Substitutions in a nanobody against an Octactis speculum amidotransferase domain protein

The target was the Asn/Gln amidotransferase domain-containing protein from Octactis speculum, possibly just one domain of it: MTSPRPLTSSPRKSPASIVEEEGWRQVTDAAELEAIAWAVLDGHSDDVIQWRTATETKQKKRAGKILKFLVGAGMKSTKGLAAPQRLQQAIETALAAQRQTPFV

The starting nanobody, numbered sequentially along the chain: QVQLVESGGGLVQAGASLRLSCAASGSTSTYRTHLMGWYRQAPGKQRELVAAIVSVRDTTNYADSVKGRFTISRDRAKNMVYLQMNSLKPEDTAVYYCNFKQFSPPDRSESWGQGTQVTVSS

Co-folded model of the target and the binder:
Amino acid sequence: MTSPRPLTSSPRKSPASIVEEEGWRQVTDAAELEAIAWAVLDGHSDDVIQWRTATETKQKKRAGKILKFLVGAGMKSTKGLAAPQRLQQAIETALAAQRQTPFV
Amino acid sequence: QVQLVESGGGLVQAGASLRLSCAASGSTSTYRTHLMGWYRQAPGKQRELVAAIVSVRDTTNYADSVKGRFTISRDRAKNMVYLQMNSLKPEDTAVYYCNFKQFSPPDRSESWGQGTQVTVSS
């Protein structure tokens, strides 16, 4: 009954469904990068508020530092597999979207 | 643990439509920021992304080969994700898998369904 493994990795699960690690290696997909960006913002809501304040008051240096911090958090959550520039773009896009629709 | 069950696959003629359903159970609401989607795998090929929907704004993403023909959608109340497949072609023949991914620290995790076969005859 144990489902066959499609790739070389050996996860510890023995389910009836297929377990696939390809999604982990493919963190470069735009949808995954967007989801990572939202997760980062969700876990750092105070930093997002500070980023918004810095942006609205034209404190570019402060906004940049916060962005770099958020990108670093996202790199950590992907274990360094995401391309930093693409992750930064995804985070910037999510930050911009949250500013336009600030309601929770 | 999020569990996924696909349904709606079958054998159809080229040009027909099918709608795949993915029932999610478990703690999907626990992860506000998640991604659900459909992958497919044809014999002898690598599994490929078909369509995805990202939870916060329901942003949709499609493989180039299915844009304009396939539509991903969700019903949050029923915990369902759907793939409407129109204008089906023989090259769409594959096992279609529902997928859930979340990226909240400390580690990302994902779940896969068992797959549903779609066969498009010429």

All structures and changes in binding here were predicted, not measured.

The first mutant was p.Arg57His + p.Arg108Asn, and its predicted binding dropped. The binder's Arg57, in CDR2, had lain against target Trp38 and Ala97 and hydrogen-bonded to Thr101, while Arg108, in CDR3, only grazed the target. Histidine may have been too short to replace Arg57, but the mutant could not be placed reliably, so its contacts were unknown.

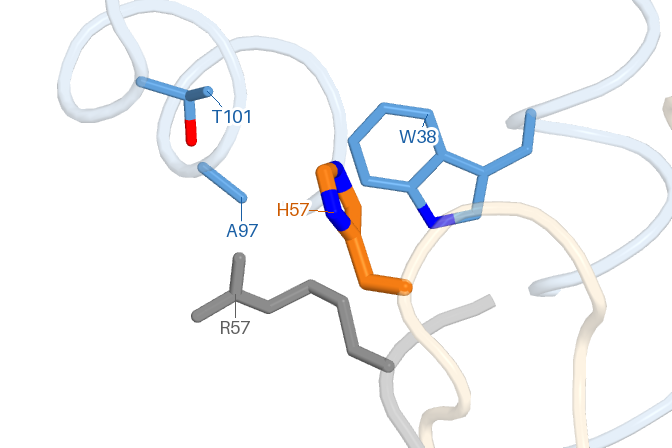
The p.Arg57His site with target Trp38, Ala97 and Thr101, showing the old side chain in gray, the new in orange and the target in blue. Each close-up shows one of several predicted models, with close polar atoms joined by dashes; the discussion ignores those that don't recur across predictions.

Relative to the baseline, p.Arg57Phe + p.Ser104Thr made a poorer predicted binder. Phenylalanine has no side-chain donor to replace the hydrogen bond from Arg57, and Ser104, in CDR3, had only brushed target Ala39. Again, no dependable pose emerged to test an explanation.

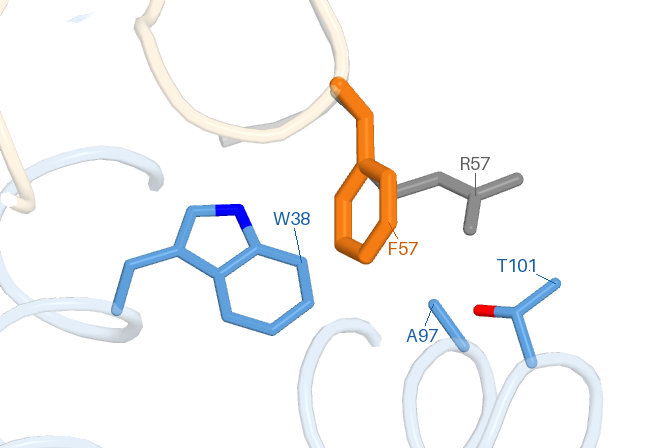
The p.Arg57Phe variant laid onto the earlier pose, with target Trp38, Ala97 and Thr101.

The mutant p.Thr33Lys + p.Arg57Ile was classed as strongly affinity-reducing in the prediction. The binder's Thr33, in CDR1, had nestled against target Trp38, Ala39 and Asp42. A long, charged lysine may have fitted poorly there, and isoleucine gave up the polar tip at position 57, but the binding geometry was unresolved.

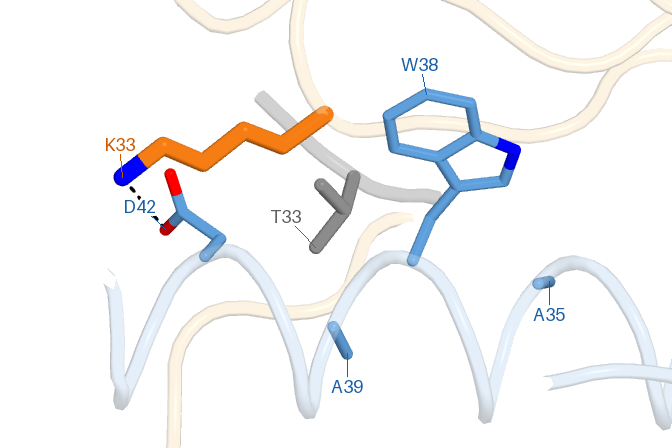
The p.Thr33Lys site with target Ala35, Trp38, Ala39 and Asp42.

For p.Arg57Phe + p.Arg108Ile, the computed call was very unfavorable, with no trustworthy pose. Both arginines became hydrophobic residues. Since p.Arg57Phe had cost less alongside p.Ser104Thr, the accompanying substitution seemed to matter, even though Arg108 had scarcely reached target Gly23, Val27 and Glu32.

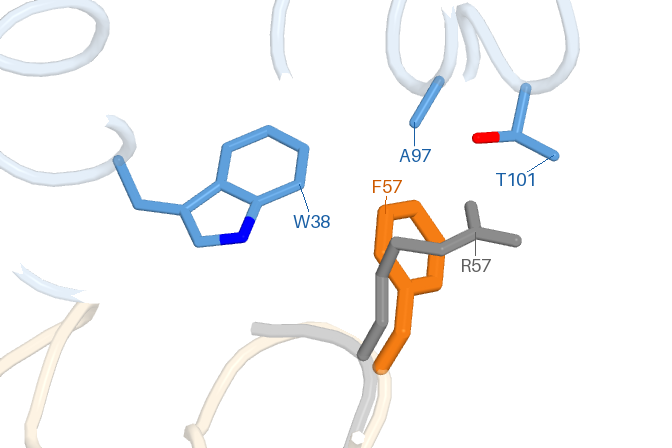
The p.Arg57Phe variant superimposed on the earlier pose, beside target Trp38, Ala97 and Thr101.

After p.Thr33Arg + p.Val54Ile, the modelled interface was plausibly less stable. The binder's Val54, in CDR2, had rested on target Ala31, Glu34 and Ala35. Both substitutions added bulk against a helix, so crowding may have outweighed any attraction between Arg33 and target Asp42. The pose was too uncertain to tell.

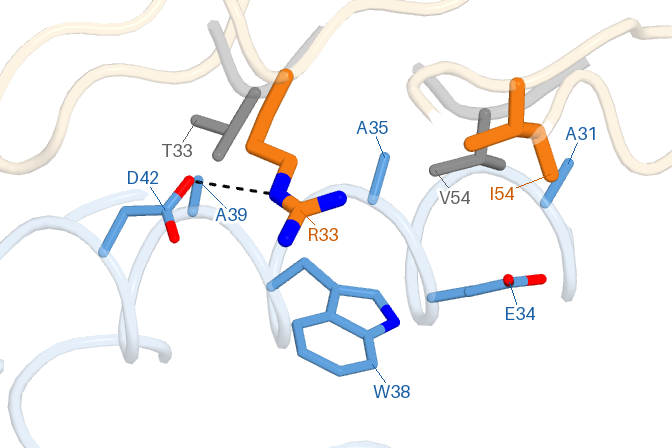
The p.Thr33Arg and p.Val54Ile sites with target Ala31, Glu34, Ala35, Trp38, Ala39 and Asp42.

The predicted verdict on p.Thr28Ile + p.Thr33Val was a large gain. CDR1 position 28 made no lasting contact before or after. Val33 kept threonine's contacts with target Trp38, Ala39 and Asp42 and added target Ala35 and Phe103. As the pose shifted, binder Arg57 gained a hydrogen bond to the backbone of target Thr101. Valine has threonine's shape with a methyl in place of the hydroxyl, which probably suited this largely nonpolar patch, though neither substitution was tested alone. Both were carried into the new baseline.

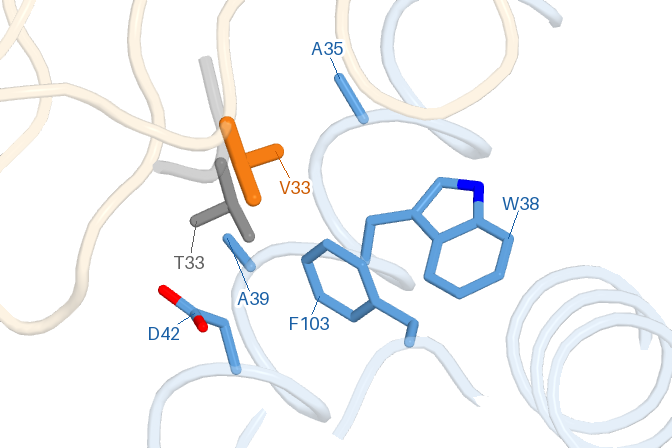
The p.Thr33Val site with target Ala35, Trp38, Ala39, Asp42 and Phe103.

With p.Val33Ala + p.Val56Ala, predicted binding fell sharply. Both binder valines, from CDR1 and CDR2, had pressed against target Trp38 and Phe103. Neither alanine held a stable contact, and the nanobody adopted a different pose. Trimming both side chains probably removed too much of the surface that covered those rings.

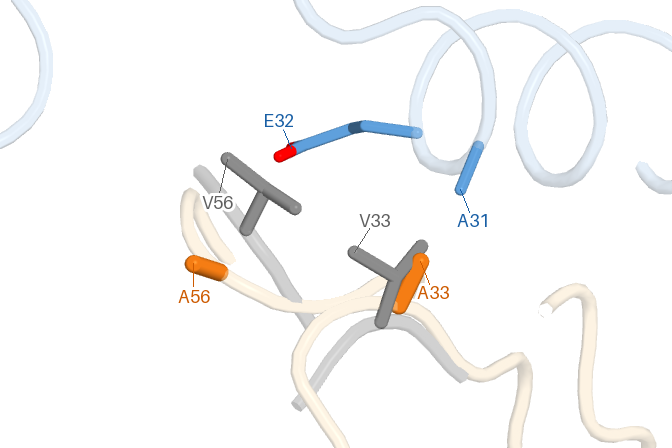
The p.Val33Ala and p.Val56Ala sites with target Ala31 and Glu32, the old binder laid onto the new pose.

Against the baseline, p.Phe103Val + p.Arg108Met was predicted to bind far more weakly. The binder's own Phe103, in CDR3, had covered target Glu32, Ala35 and Ile36. Valine kept the last two and reached Ala39, but lost Glu32. Position 108 traded target Trp24 for Ile36, and Arg57 still bonded to target Thr101, though no longer through that residue's backbone. Valine may have been too small to stand in for the ring.

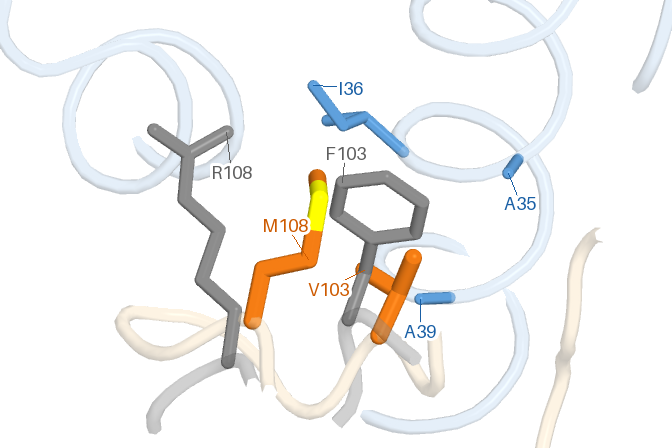
The p.Phe103Val and p.Arg108Met sites with target Ala35, Ile36 and Ala39, the old binder laid onto the new pose.

The prediction marked p.Val56Met + p.Arg108Asp as heavily affinity-reducing. Met56 still touched target Trp38 and Phe103, but Asp108 lost target Trp24 and only skimmed Lys79. In the shifted pose, binder Arg32 and Val33 both came off target Phe103. Either the longer methionine or the charge reversal, against a face rich in acidic residues, could have been responsible.

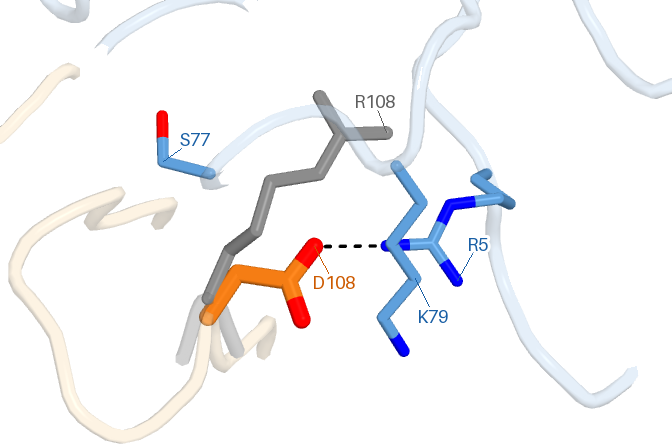
The p.Arg108Asp site with target Arg5, Ser77 and Lys79, the old binder laid onto the new pose.

Next came p.Phe103Val + p.Arg108Lys, and the modelled effect was unfavorable. Binder Val103 touched only target Ala35 and Ile36. Lys108 formed a salt bridge with target Glu32, but binder Lys101 lost its own, so one ion pair simply replaced another. Val33 also left target Phe103, and Arg57 lost its backbone hydrogen bond. The setback was smaller than with methionine at 108, perhaps because the positive charge remained.

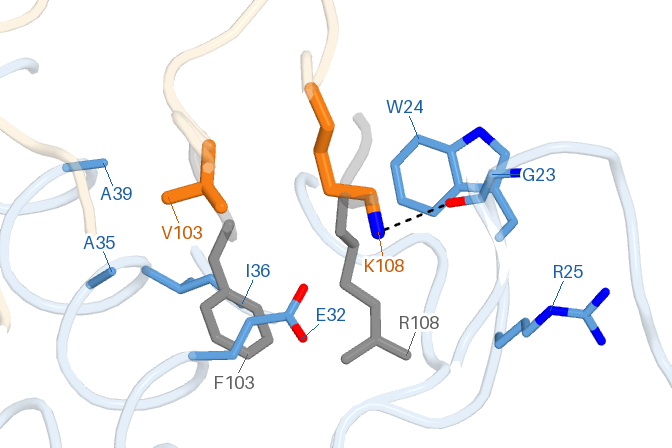
The p.Phe103Val and p.Arg108Lys sites with target residues including Trp24, Glu32, Ala35 and Ile36.

With p.Asn61Tyr + p.Pro105Phe, the computed interface was plausibly more stable. Both original residues had hovered at the edge of contact. Tyr61, in CDR2, now lay against target Val27, Ala30 and Ala31 and hydrogen-bonded to Glu34. Phe105, in CDR3, settled against target Val40, His44, Ala73 and Ser77, and binder Glu48 met target Trp24 as the pose adjusted. The two rings apparently reached surface that the smaller residues had left uncovered. Their separate contributions were unknown, and both joined the baseline.

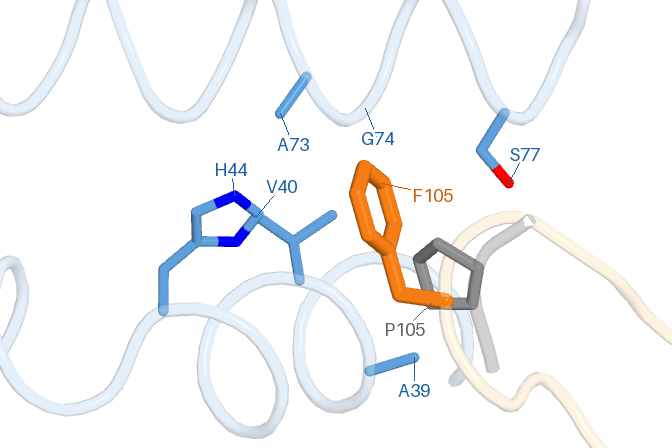
The p.Pro105Phe site with target Ala39, Val40, His44, Ala73, Gly74 and Ser77, the old binder laid onto the new pose.

For p.Leu35Arg + p.Pro106Val, the predicted result was a loss. In CDR1, Leu35 had leaned on target Ala31 and Glu32, whereas arginine kept Ala31 and formed a salt bridge with Asp29. Val106, in CDR3, lost proline's faint touch on target Ser77. Binder Arg32 also gave up both its packing and its backbone hydrogen bond with target Phe103. The new salt bridge, likely paying a price to shed water, seemed not to cover these losses.

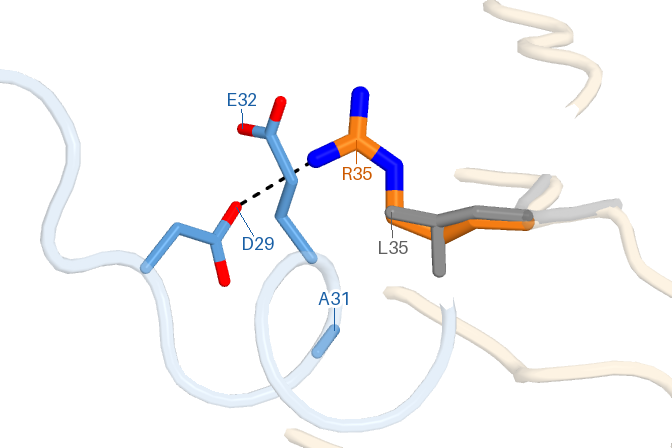
The p.Leu35Arg site with target Asp29, Ala31 and Glu32, the old binder laid onto the new pose.

Predicted binding rose with p.Ser55Asn + p.Thr60Leu. Neither CDR2 position held a lasting contact before or after, so direct contacts did not explain the gain. The pose moved, bringing framework Tyr39 into a hydrogen bond with target Asp29, Leu49 against that same residue, and Arg32 against target Asp42. Meanwhile, Val33 left target Ala39 and Asp42, and Glu48 left Trp24. An effect on loop shape was possible, and the pair became part of the baseline.

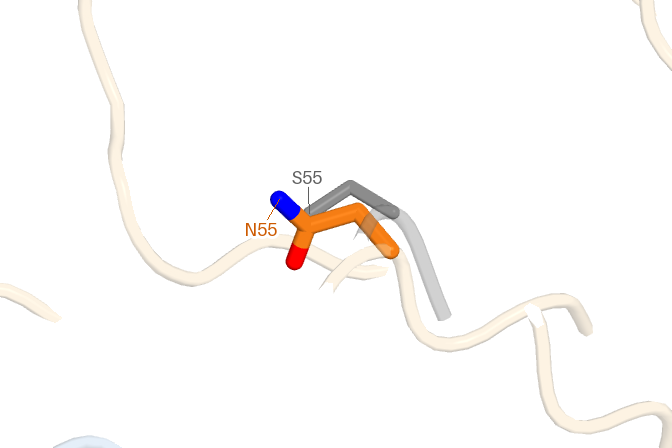
The p.Ser55Asn site, the old binder laid onto the new pose, with no target residue close enough to draw.

Compared with that baseline, p.Val56Phe + p.Arg108Leu gave a much poorer predicted binder. Phe56 met target Trp38 and Phe103 as valine had, while Leu108 lost arginine's light contacts. Binder Lys101 regained its salt bridge to target Glu32, but Arg32 and Val33 both lost target Phe103. As with methionine, a larger residue at 56 may have displaced its neighbors, although position 108 changed in both mutants.

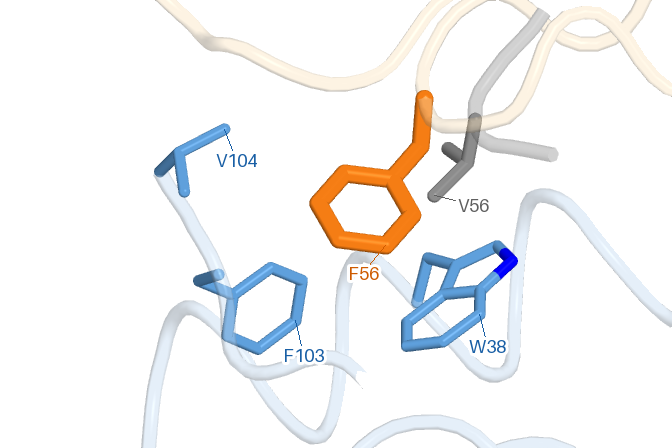
The p.Val56Phe site with target Trp38, Phe103 and Val104.

The mutant p.Arg57Tyr + p.Tyr61His fell in the affinity-reducing class, by prediction. Tyr57 touched target Trp38 and Ala97, but lost both the packing and the backbone hydrogen bond at Thr101. His61 retained target Ala30, Ala31 and the hydrogen bond to Glu34, without tyrosine's packing on that glutamate. Each replacement seemed to do only part of its predecessor's job.

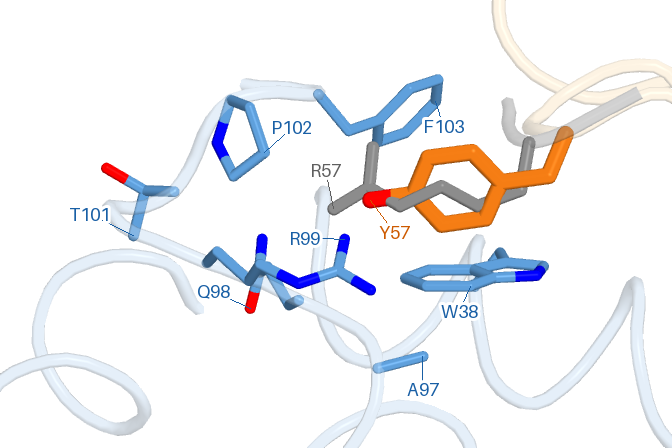
The p.Arg57Tyr site with target residues including Trp38, Ala97, Thr101 and Phe103.

The computed effect of p.Arg32Tyr + p.Val56Leu was highly unfavorable. In CDR1, Arg32 had made a salt bridge with target Asp42 and a hydrogen bond to the backbone of target Phe103, packing against both. Uncharged tyrosine kept none of this. Leu56 held target Trp38 but swapped Phe103 for Arg99, while binder Val33 lost target Phe103 and Arg57 lost Thr101. Much of the grip on the target's C-terminal tail was gone, which probably explained the drop.

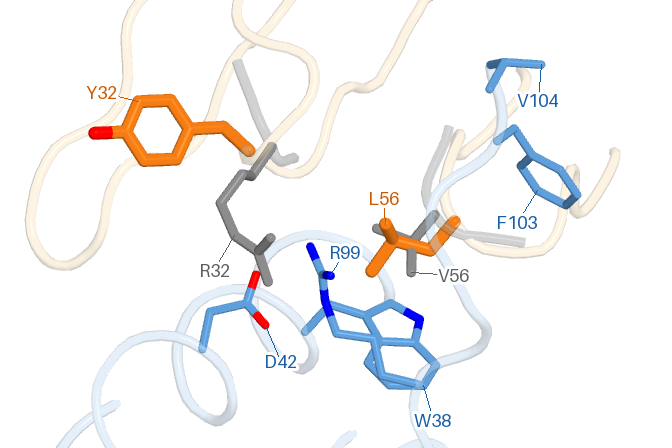
The p.Val56Leu and p.Arg32Tyr sites with target Trp38, Asp42, Arg99, Phe103 and Val104.

After p.Arg57Phe + p.Phe103Leu, the predicted interface was plausibly much less stable. Phe57 touched target Trp38, Ala97 and Thr101 but could not supply arginine's hydrogen bond. Binder Leu103 kept target Ala35 and Ile36, while Arg32 lost its bond to the backbone of target Phe103. With the packing largely preserved, the two missing hydrogen bonds to the tail offered a likely explanation.

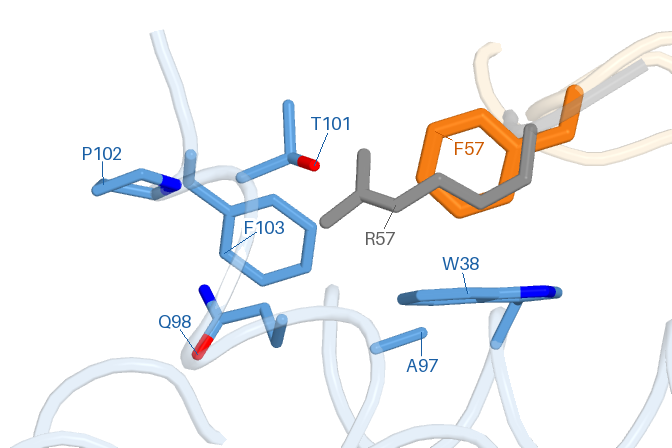
The p.Arg57Phe site with target residues including Trp38, Ala97, Thr101 and Phe103.

The pair p.Thr59Lys + p.Lys101Leu came out as a large predicted loss. In CDR2, Thr59 had packed against and hydrogen-bonded to target Glu34, which lysine hardly reached despite its complementary charge. In CDR3, Leu101 kept contact with target Glu32 and removed a positive charge near target Arg25, but binder Arg108 moved close to that arginine instead. Arg57 lost its backbone hydrogen bond too. Threonine's short reach may have suited Glu34 better than a flexible charged chain.

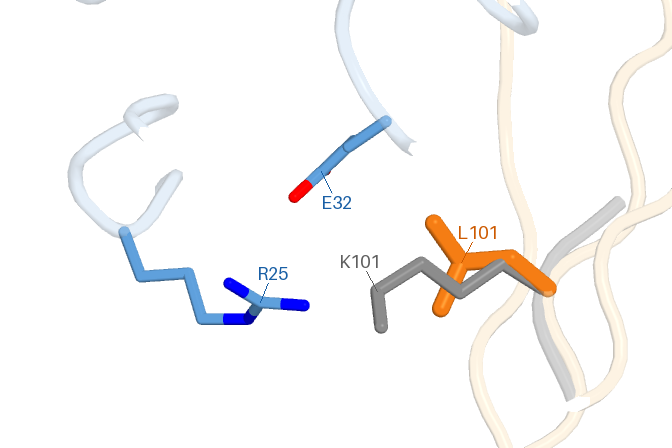
The p.Lys101Leu site with target Arg25 and Glu32, the old binder laid onto the new pose.

With p.Ala52Leu + p.Arg57Gln, modelled binding declined. Leu52, in CDR2, only grazed target Thr28 and Ala31, adding little over alanine. Gln57 kept target Trp38 but lost Thr101, suggesting that a shorter polar side chain could not replace arginine. In the shifted pose, binder Tyr39 and Leu49 also let go of target Asp29, although Leu49 and Glu48 picked up Trp24.

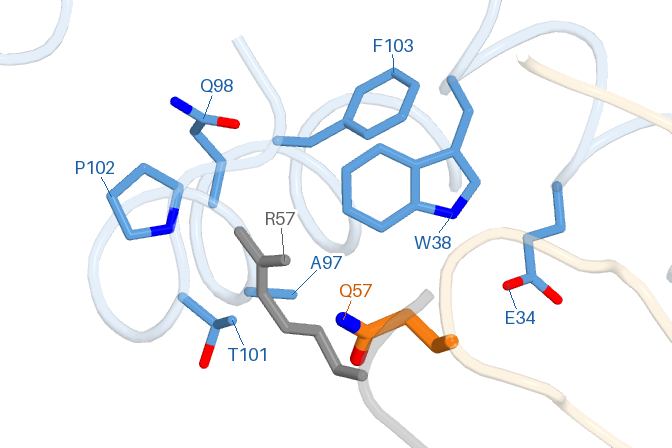
The p.Arg57Gln site with target residues including Glu34, Trp38, Ala97 and Thr101.

The best design overall carried p.Thr28Ile + p.Thr33Val + p.Ser55Asn + p.Thr60Leu + p.Asn61Tyr + p.Pro105Phe. It had a confidently modelled interface and was predicted to bind far better than the starting nanobody: QVQLVESGGGLVQAGASLRLSCAASGSISTYRVHLMGWYRQAPGKQRELVAAIVNVRDTLYYADSVKGRFTISRDRAKNMVYLQMNSLKPEDTAVYYCNFKQFSFPDRSESWGQGTQVTVSS

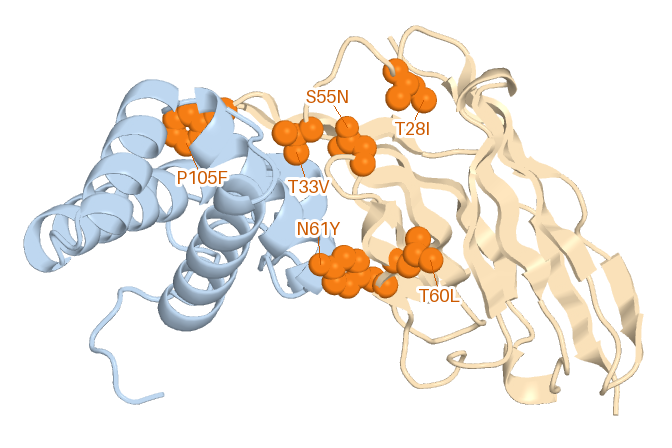
The whole final complex, with the target in pale blue, the binder in pale orange and side chains that differ from the start as orange spheres.

The predictions favored a binder that covered the target's helix from Ala30 to Gly43 while holding its C-terminal tail. Compact valines at binder positions 33 and 56 suited target Trp38 and Phe103, with Val54 and Leu35 resting near target Ala31. Aromatic rings were favored where there was more surface to cover: Tyr61 over target Ala30 and Ala31, the binder's Phe103 over Ala35 and Ile36, and Phe105 among Ala39, Val40, His44, Ala73 and Ser77.

The favored polar contacts came from Arg32, to target Asp42 and the backbone of target Phe103, and from Arg57, to the backbone of target Thr101. Thr59 and Tyr61 bonded to target Glu34, and Tyr39 to target Asp29.

The predictions argued against long, charged residues at binder position 33, resizing Val56, shrinking the binder's Phe103, and accepting a new salt bridge at the cost of tail contacts. Every mutant that replaced Arg57 or Arg108 also fared worse, although Arg108's light, variable contacts did not show why. Because all substitutions came in pairs, these preferences remained inferences about individual positions.